Target, a bacterial virulence protein of the RhuM family (possibly a single domain of it): MVQNKLHHAVTGMTAPELIAARADATQPNMGLTTWKGGAVQRADVTVAKNYLHEDEISELNRIVVMFLDYAEDQSRRKQAIHLADWARKLDEFLRFNERAVLPDAGRVSRDDADDKAHAEFERFAQHRRELAEAQGEADNLKALEDLAKERPKRKRRKPKDES

Starting binder, a 66-residue minibinder: MEDDASEDIIEETRRIQRRVRRMAREAIRAAEESDDGSEEARQLAIQYASLFAMISELVSGSKKRR

Predicted structure:
């Protein structure tokens, strides 16, 4: 709920919509801009924040800092604000700051977004595996070529043969 | 290859993460140490801790390299 509102304020899309729109097996790193570790893994592709561009991350951070200041003040004042009320307060905060407010649950379910992301990942991983196999064959050929060049010299053809 | 803007965003994100984790810890401690014995005060502290934990998950794990 809060996550979808914040993603929508920054990108115009809910978290599932963001995943569905940006997960793409034909793109570098499947359209992800951030992930844990080295290579993109299946677990990374269903995390919406991993598809945010740098300017969107910067914008999200600004919104979060402003909202945290408000929440911290309310906490120090012991204001009785229930978790459900925070969703409404976030909408009011976003509207006051002239940001887009999520009008409903969005057009893409979490399950549909995850399914698409996993399908794209399977295509991406297959392509990545095919490239690795091709590179491994090239490396093997080069290693064999290097070994052939390192074969004991048949120095018999050098000037030393005549002497 | 990274530019200064990317490094600034990463450091800002880490700063926000540290802040939110601190706020969550303080809320949890307040819930555990409710001296007035009020169940309402303890439940309020738990709700703030839940909010801060939720925001922490939103910000955490943003790592583009390294």
């Amino acid at each position: 709920m809060v996550q979808n509102k914040l993603h929508h304020a920054v990108t115009g899309m809910t978290a599932p919509e963001l995943i569905a729109a940006r997960a793409d097996a034909t793109q570098p790193n499947m359209g992800l801009t951030t992930w844990k570790g080295g290579a993109v893994q299946r677990a990374d592709v269903t995390v919406a924040k991993n598809y945010l561009h740098e300017d969107e991350i910067s914008e999200l951070n600004r919104i979060v800092v402003m909202f945290l200041d408000y929440a911290e003040d309310q906490s120090r004042r012991k204001q009785a604000i229930h978790l459900a009320d925070w969703a409404r307060k976030l909408d009011e905060f976003l509207r006051f700051n002239e940001r887009a407010v999520l009008p409903d649950a969005g057009r893409v379910s979490r399950d549909d977004a995850d399914d698409k992301a996993h399908a794209e990942f399977e295509r991406f991983a297959q392509h990545r595996r095919e490239l690795a196999e091709a590179q491994g064959e090239a490396d093997n050929l080069k290693a064999l070529e290097d070994l052939a060049k390192e074969r004991p010299k048949r120095k018999r053809r050098k000037p030393k043969d005549e002497s | 290859m990274e530019d200064d803007a990317s490094e600034d965003i990463i450091e800002e994100t880490r700063r926000i993460q540290r802040r939110v984790r601190r706020m969550a810890r303080e809320a949890i401690r307040a819930a555990e140490e409710s001296d007035d014995g009020s169940e309402e005060a303890r439940q309020l502290a738990i709700q703030y801790a839940s909010l801060f934990a939720m925001i922490s998950e939103l910000v955490s794990g943003s790592k583009k390299r390294r």

The binder lays two helices against a mostly helical site. Its first helix follows the target from E54 to E72, past N61 and L68. Its second meets the target's nonpolar V2, L6, F67, L83 and W86 and the loop around H82. All structures here are predictions, and every outcome is computed from them, not measured.

Each design is compared with the working design, the best so far, which is initially the starting binder. Mutations always name binder residues.

What happens with L44->M and L58->K? Both leucines lie in the second helix, L44 against the target's K78, Q79 and A80, and L58 against its Q3, L6 and L60.

Result: The design ranks far lower, with no reliable pose. Placing a charged lysine among the target's leucines is a plausible cause, though the two mutations are not separated.

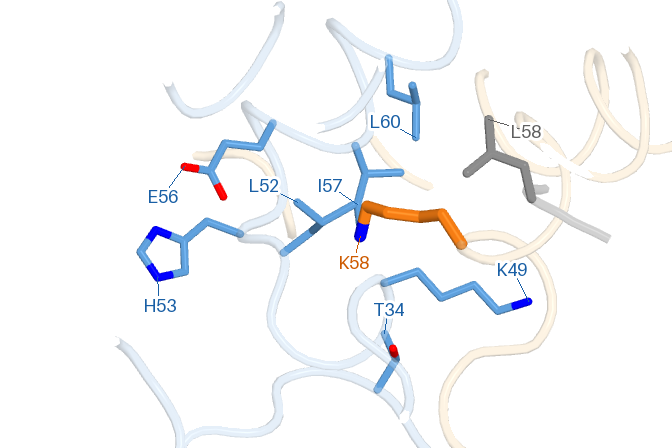
L58->K, laid onto the earlier pose near the target's K49, I57 and L60, with the old side chain gray, the new one orange and target residues blue. Here and below, any dashes link polar atoms that lie close in one sampled model; the text goes by what most predictions agree on, which may be fewer bonds.

How does the binder respond to R22->M and K64->Q? R22, in the first helix, has no lasting contact with the target, while K64, in the tail, rests on the target's T34.

Result: The ranking is essentially unchanged, and the working design stays. Neither new residue holds a contact, which suggests that the one with T34 is dispensable.

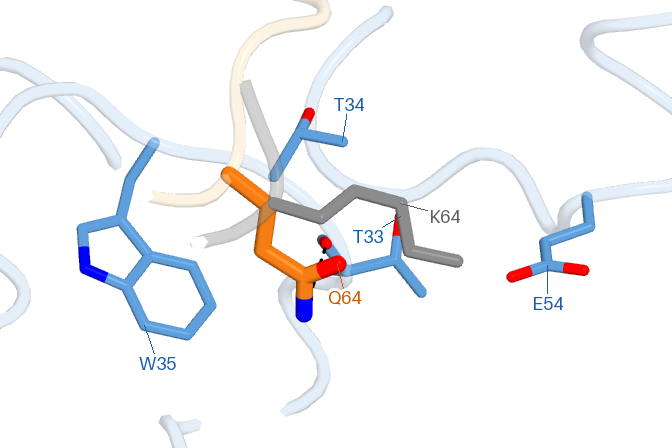
K64->Q beside the target's T33, T34 and W35.

Consider R19->N with L58->F: where do they lead? R19, in the first helix, lies on the target's L68 and forms salt bridges with its D69 and E72. L58 sits against the target's Q3, L6 and L60.

Result: The predicted effect is negative, and the pose is uncertain. Asparagine is too short and uncharged to replace the salt bridges, and phenylalanine may fit poorly where leucine sat. Either could be responsible.

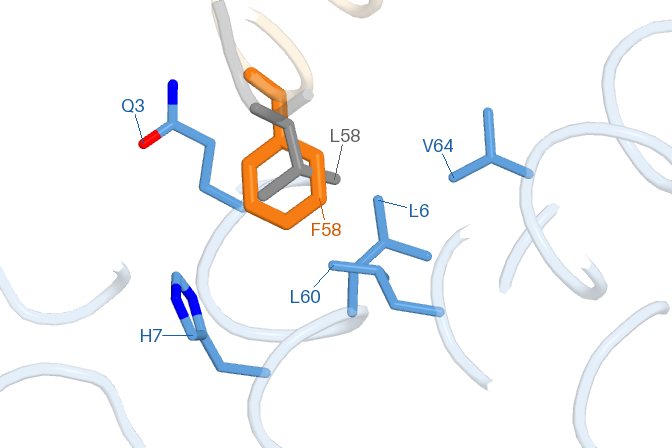
L58->F with the target's Q3, L6, H7 and L60.

What follows from L51->M, V59->N and S60->K, all in the second helix? L51 contacts the target's L83 and W86, V59 touches its V64, and S60 makes a backbone hydrogen bond with its K49.

Result: This design ranks lower and cannot be placed with confidence. Asparagine makes a nonpolar contact polar, and lysine may bring a like charge near the target's K49, but no single cause stands out.

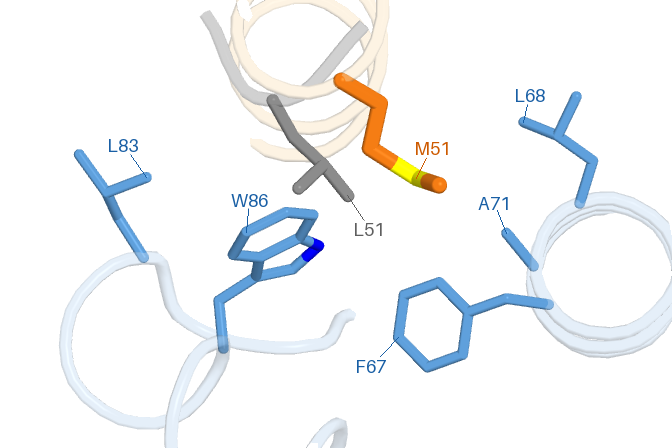
L51->M near the target's F67, L83 and W86.

What do Y48->P and I55->P do in the second helix? Y48 lies against the target's Q74, S75 and W86 and hydrogen-bonds to the backbone of its Q74 and Q79. I55 meets the target's F67 and L68.

Result: The pair is predicted to destabilize the complex greatly, leaving no dependable pose. Proline lacks the backbone NH that a helix needs, so the helix itself probably suffers.

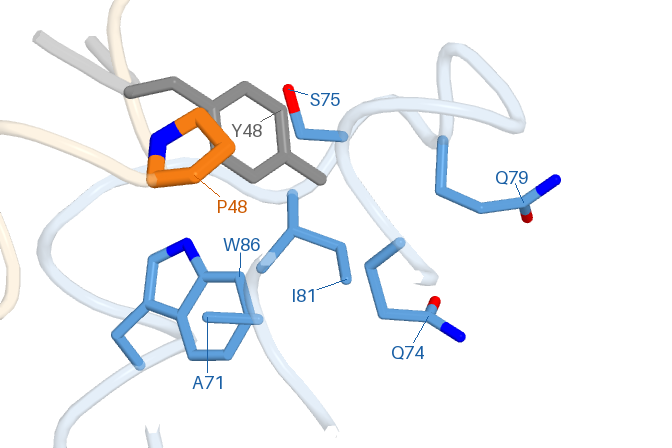
Y48->P, laid onto the earlier pose beside the target's Q74, S75, Q79 and W86.

How do T13->N and L51->W fare? T13, in the first helix, hydrogen-bonds to the target's N61, and L51 rests on the target's L83 and W86.

Result: The design ranks much lower, without a trustworthy pose. Tryptophan may be too bulky for the leucine's place, although a disturbed bond to N61 could also contribute.

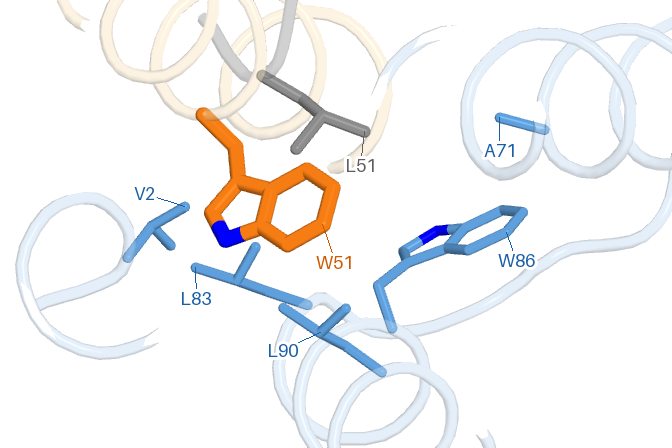
L51->W among the target's V2, L83, W86 and L90.

What comes of L44->A with Y48->R? L44 lies along the target's K78 to A80, and Y48 bonds to the neighboring target backbone while touching Q74, S75 and W86.

Result: The predicted effect is about neutral, so neither is kept. A44 only grazes the target's I81, and R48 leans on its S75. Binder L51 gains the target's F67, while I55 loses its L68. The original contacts at 44 and 48 look replaceable, however extensive they appear.

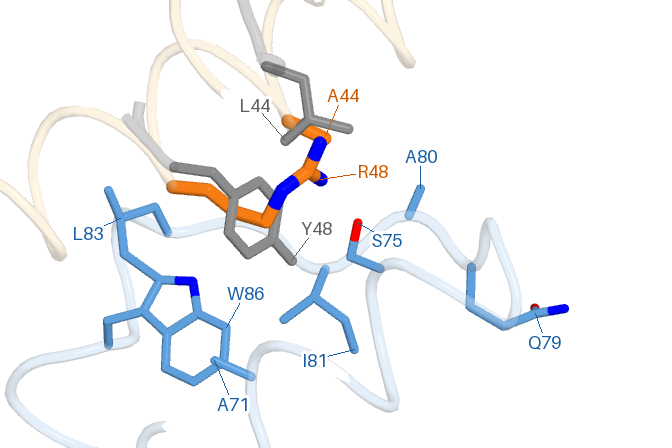
Y48->R and L44->A near the target's S75, A80, I81 and W86.

Where do R19->W and V20->K leave the design? Both original residues touch the target's L68, and R19 also pairs with its acidic D69 and E72.

Result: The predicted effect is strongly negative, and no clear pose emerges. Tryptophan cannot form the salt bridges, and lysine puts a charge beside a nonpolar target residue. Both are likely costs.

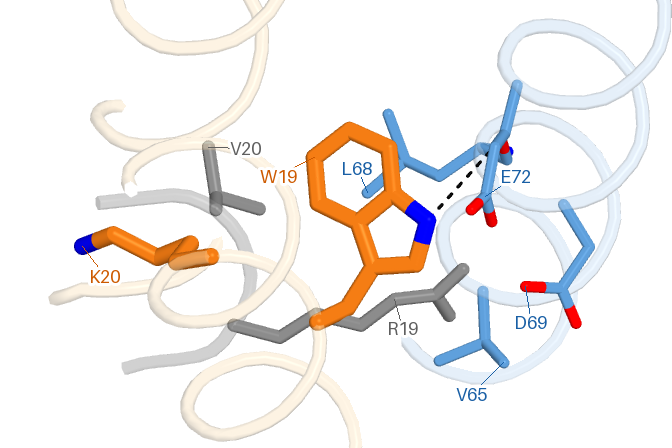
R19->W and V20->K facing the target's V65, L68, D69 and E72.

What about M23->I with L44->Y? M23, in the first helix, reaches the target's L68 and E72, and L44 lies on its K78 to A80.

Result: The design ranks lower. I23 keeps E72 but loses L68, Y44 settles on the target's A80 and H82, and binder Y48 loses its bond to the target's Q74. The shorter reach of isoleucine may matter, though the tyrosine could share the blame.

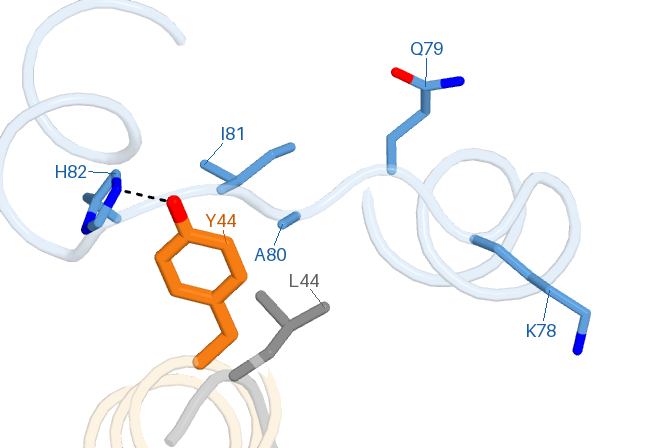
L44->Y along the target's loop from K78 to H82.

How do the conservative mutations L51->M and I55->V compare? L51 touches the target's L83 and W86, and I55 its F67 and L68.

Result: They are predicted to destabilize the complex. M51 retains only W86, and V55 moves to the target's V64. Binder L44 loses the target's K78, and Y48 loses its hydrogen bonds to the target backbone. Side-chain shape, beyond nonpolar character, seems to determine how this helix seats.

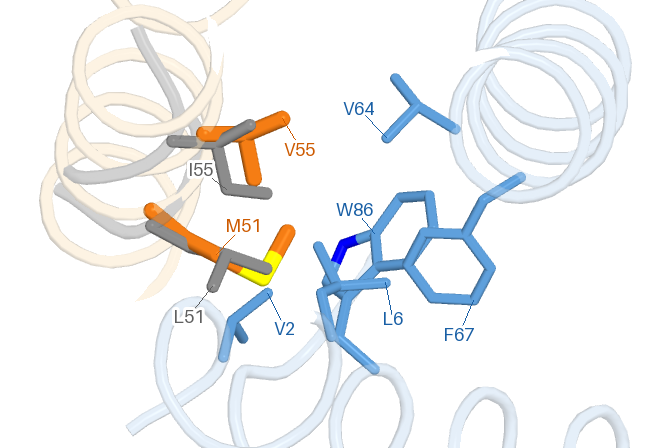
L51->M and I55->V near the target's V64, F67 and W86, with the old binder laid onto the new pose.

What is the effect of I9->W and S60->E? I9, early in the first helix, nestles against the target's E54, I57 and S58. S60 has a backbone hydrogen bond with the target's K49.

Result: The design ranks far lower, and its placement is unreliable. Tryptophan may crowd the target helix, but the glutamate's part cannot be separated.

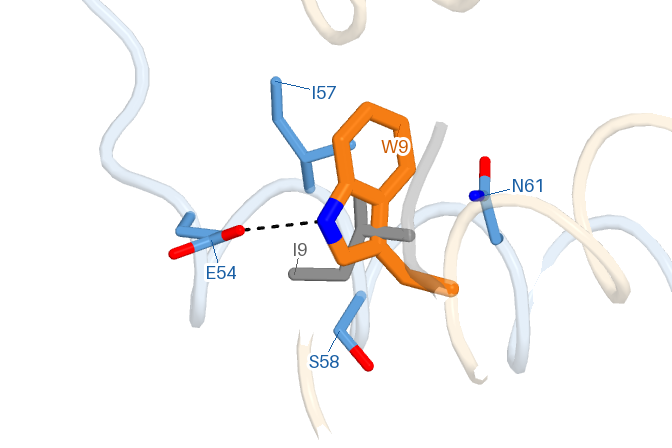
I9->W beside the target's E54, I57, S58 and N61.

What do E26->R and Q47->D bring? E26, in the first helix, makes no regular contact. Q47, in the second, touches the target's H82 and hydrogen-bonds to the backbone of its L83.

Result: The design ranks higher and becomes the working design. D47 keeps those contacts, adds a hydrogen bond to H82 and also presses against L83. A short carboxylate plausibly suits this histidine and backbone NH. R26 sits near the target's like-charged R76, which explains no gain, but neither mutation is tested alone.

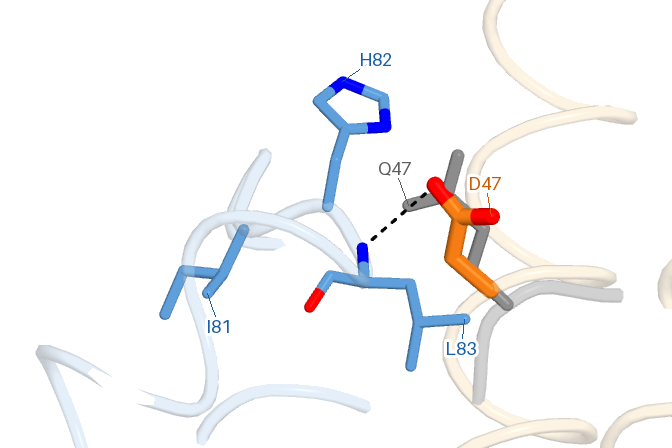
Q47->D with the target's I81, H82 and L83.

On this background, how do L44->M and G61->N perform? L44 now spans the target's K78, Q79, A80 and H82, while G61, in the tail, just brushes its K49.

Result: The ranking hardly moves, and neither is carried forward. M44 keeps all but H82, and N61 of the binder stays marginal. This tolerance of methionine points to L58->K as the likelier problem in the first design.

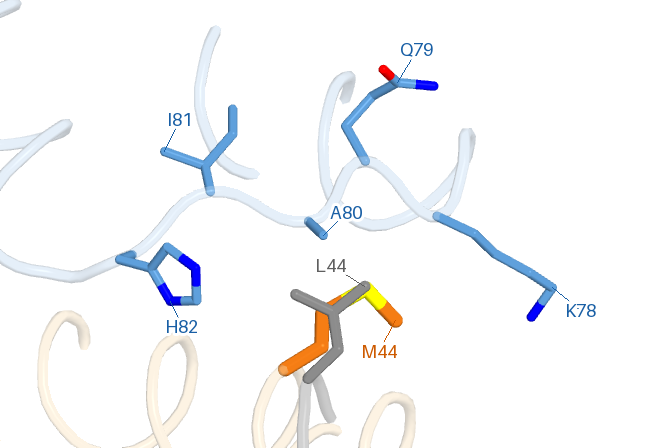
L44->M against the target's K78, Q79 and A80.

What happens when M23->F and M54->W replace methionines with rings? M23 touches the target's L68 and E72, and M54, in the second helix, its V2 and L83.

Result: The predicted effect is large and negative. F23 shifts to the target's A71 and W86, and W54 to its H7, K49, L52 and L60. Binder L44 and Y48 also lose contacts. The rings find different partners, which suggests that their bulk displaces the binder.

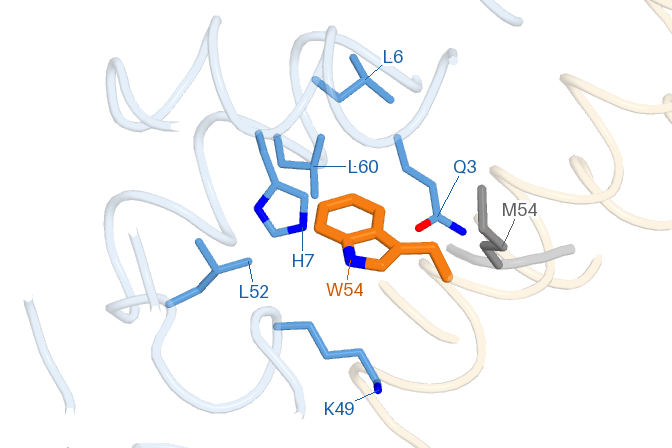
M54->W near the target's H7, K49, L52 and L60, with the old binder laid onto the new pose.

How does the design take Y48->F and L51->G? Y48 hydrogen-bonds to the backbone of the target's Q74 and Q79, and both binder residues touch its W86.

Result: It ranks much lower, with no credible pose. Since arginine at 48 was tolerated without those bonds, glycine is the stronger suspect: it removes a nonpolar side chain and tends to loosen helices.

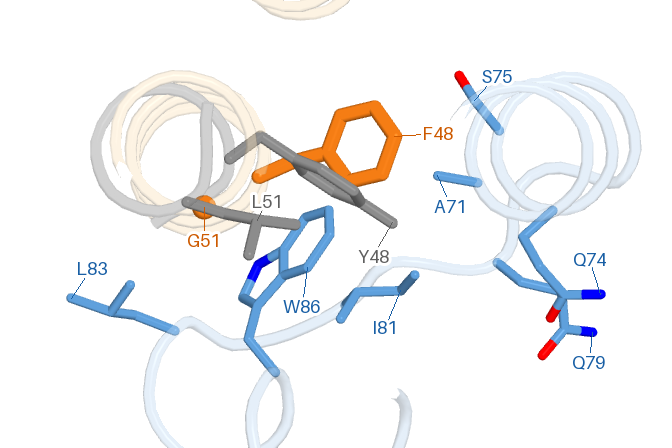
Y48->F and L51->G near the target's Q74, Q79, L83 and W86.

What results from T13->Y and K63->W? T13 hydrogen-bonds to the target's N61, and K63, in the tail, has no stable contact in the working design.

Result: The pair is predicted to destabilize the complex. Y13 only skims the target's K49, I57 and N61, while W63 lands on its T34, E54 and I57. The new tail contacts may not make up for the lost hydrogen bond.

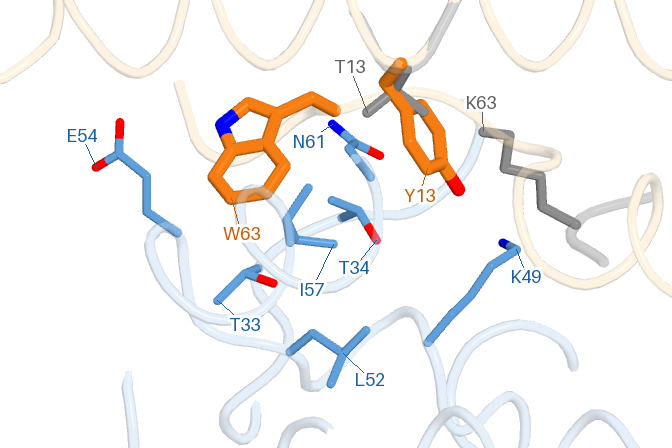
K63->W and T13->Y around the target's T34, E54, I57 and N61, with the old binder laid onto the new pose.

What do D4->L and F52->Y change? D4, in the N-terminal loop, has no consistent partner. F52, in the second helix, lies on the target's L68 and A71.

Result: They are predicted to stabilize the complex, and both join the working design. L4 rests on the target's T33 and W35, binder A5 and S6 gain backbone hydrogen bonds with the target's T33 and E54, and R26 leaves the vicinity of its R76. Y52 keeps the old contacts. Leucine plausibly anchors the loop, though the tyrosine may also help.

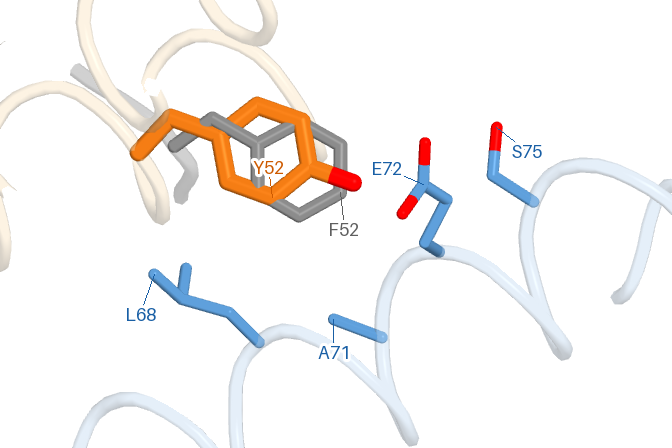
F52->Y beside the target's L68, A71, E72 and S75.

How do D3->P, E11->R and Y48->R work together? D3, in the N-terminal loop, grazes the target's Q27, L32 and T33, and E11, in the first helix, has no fixed partner. Y48 now bonds to the backbone of the target's S75 and Q79 and touches its S75 and W86.

Result: The predicted effect is positive, and all three enter the working design. P3 and R48 touch the target only lightly, and R11 holds no contact. Elsewhere, binder M1 gains the target's P28, L44 its H82 and E57 a hydrogen bond to its Q3, which L58 no longer touches. The mutated residues' own contacts do not explain the gain. Proline may stiffen the loop, or the change in charge may help.

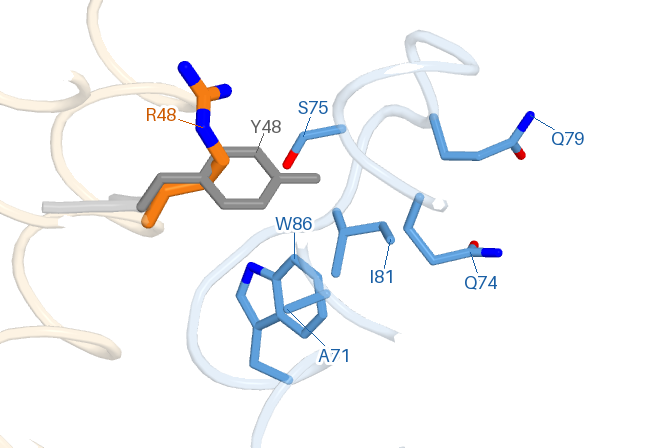
Y48->R near the target's S75, Q79 and W86.

What do A5->F and L51->W do here? A5 shares a backbone hydrogen bond with the target's T33, and L51 sits on its F67 and W86.

Result: The design ranks far lower. F5 spreads over the target's T33, T34, H53, E54 and I57, and W51 extends to its V2, L83, A87 and L90. The backbone bond at 5 disappears, and binder M1, I9 and L44 each lose a contact. Both designs with W51 fare badly, which suggests that its extra contacts come with crowding.

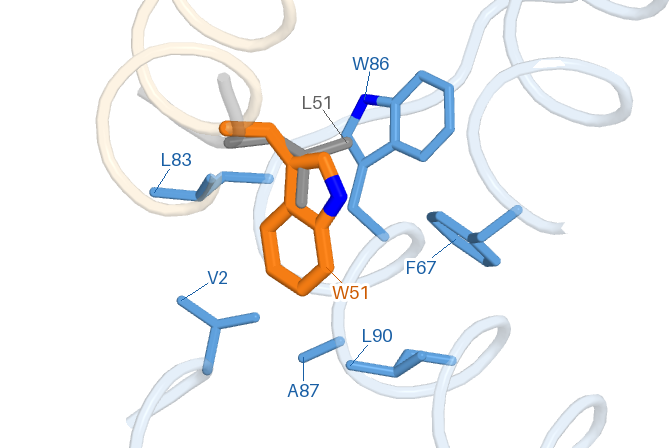
L51->W among the target's V2, F67, L83, W86, A87 and L90.

The best design overall carries D3->P, D4->L, E11->R, E26->R, Q47->D, Y48->R and F52->Y. It ranks far higher than the start, and its interface is predicted with confidence: MEPLASEDIIRETRRIQRRVRRMARRAIRAAEESDDGSEEARQLAIDRASLYAMISELVSGSKKRR

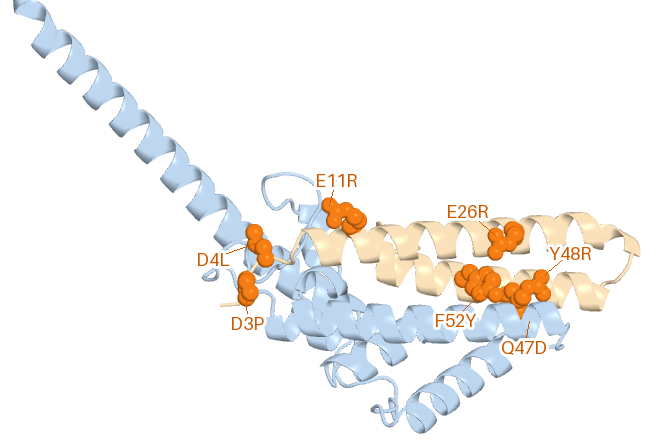
The final complex, with the target pale blue, the binder pale orange and side chains that differ from the start as orange spheres.

The predictions favor a core of medium-sized nonpolar side chains: binder L51, M54, I55 and L58 against the target's V2, L6, L60, F67, L83 and W86, with an aromatic ring at 52 on its L68 and A71. Along the first helix, they favor keeping I9, V20 and M23 for packing, a small hydrogen-bonding T13 at the target's N61, and R19 at its D69 and E72. In the final model, R26 also pairs with that E72.

At the edges, the higher-ranking designs carry aspartate at 47 for the target's H82 and L83, and leucine at 4 for its T33 and W35. Positions 22, 44, 48, 61 and 64 appear more forgiving. Because mutations came in groups, individual preferences remain inferences, but the predictions argue against larger rings at the closely packed positions, lysine at nonpolar contacts, proline or glycine within the second helix, and giving up the salt bridges of R19.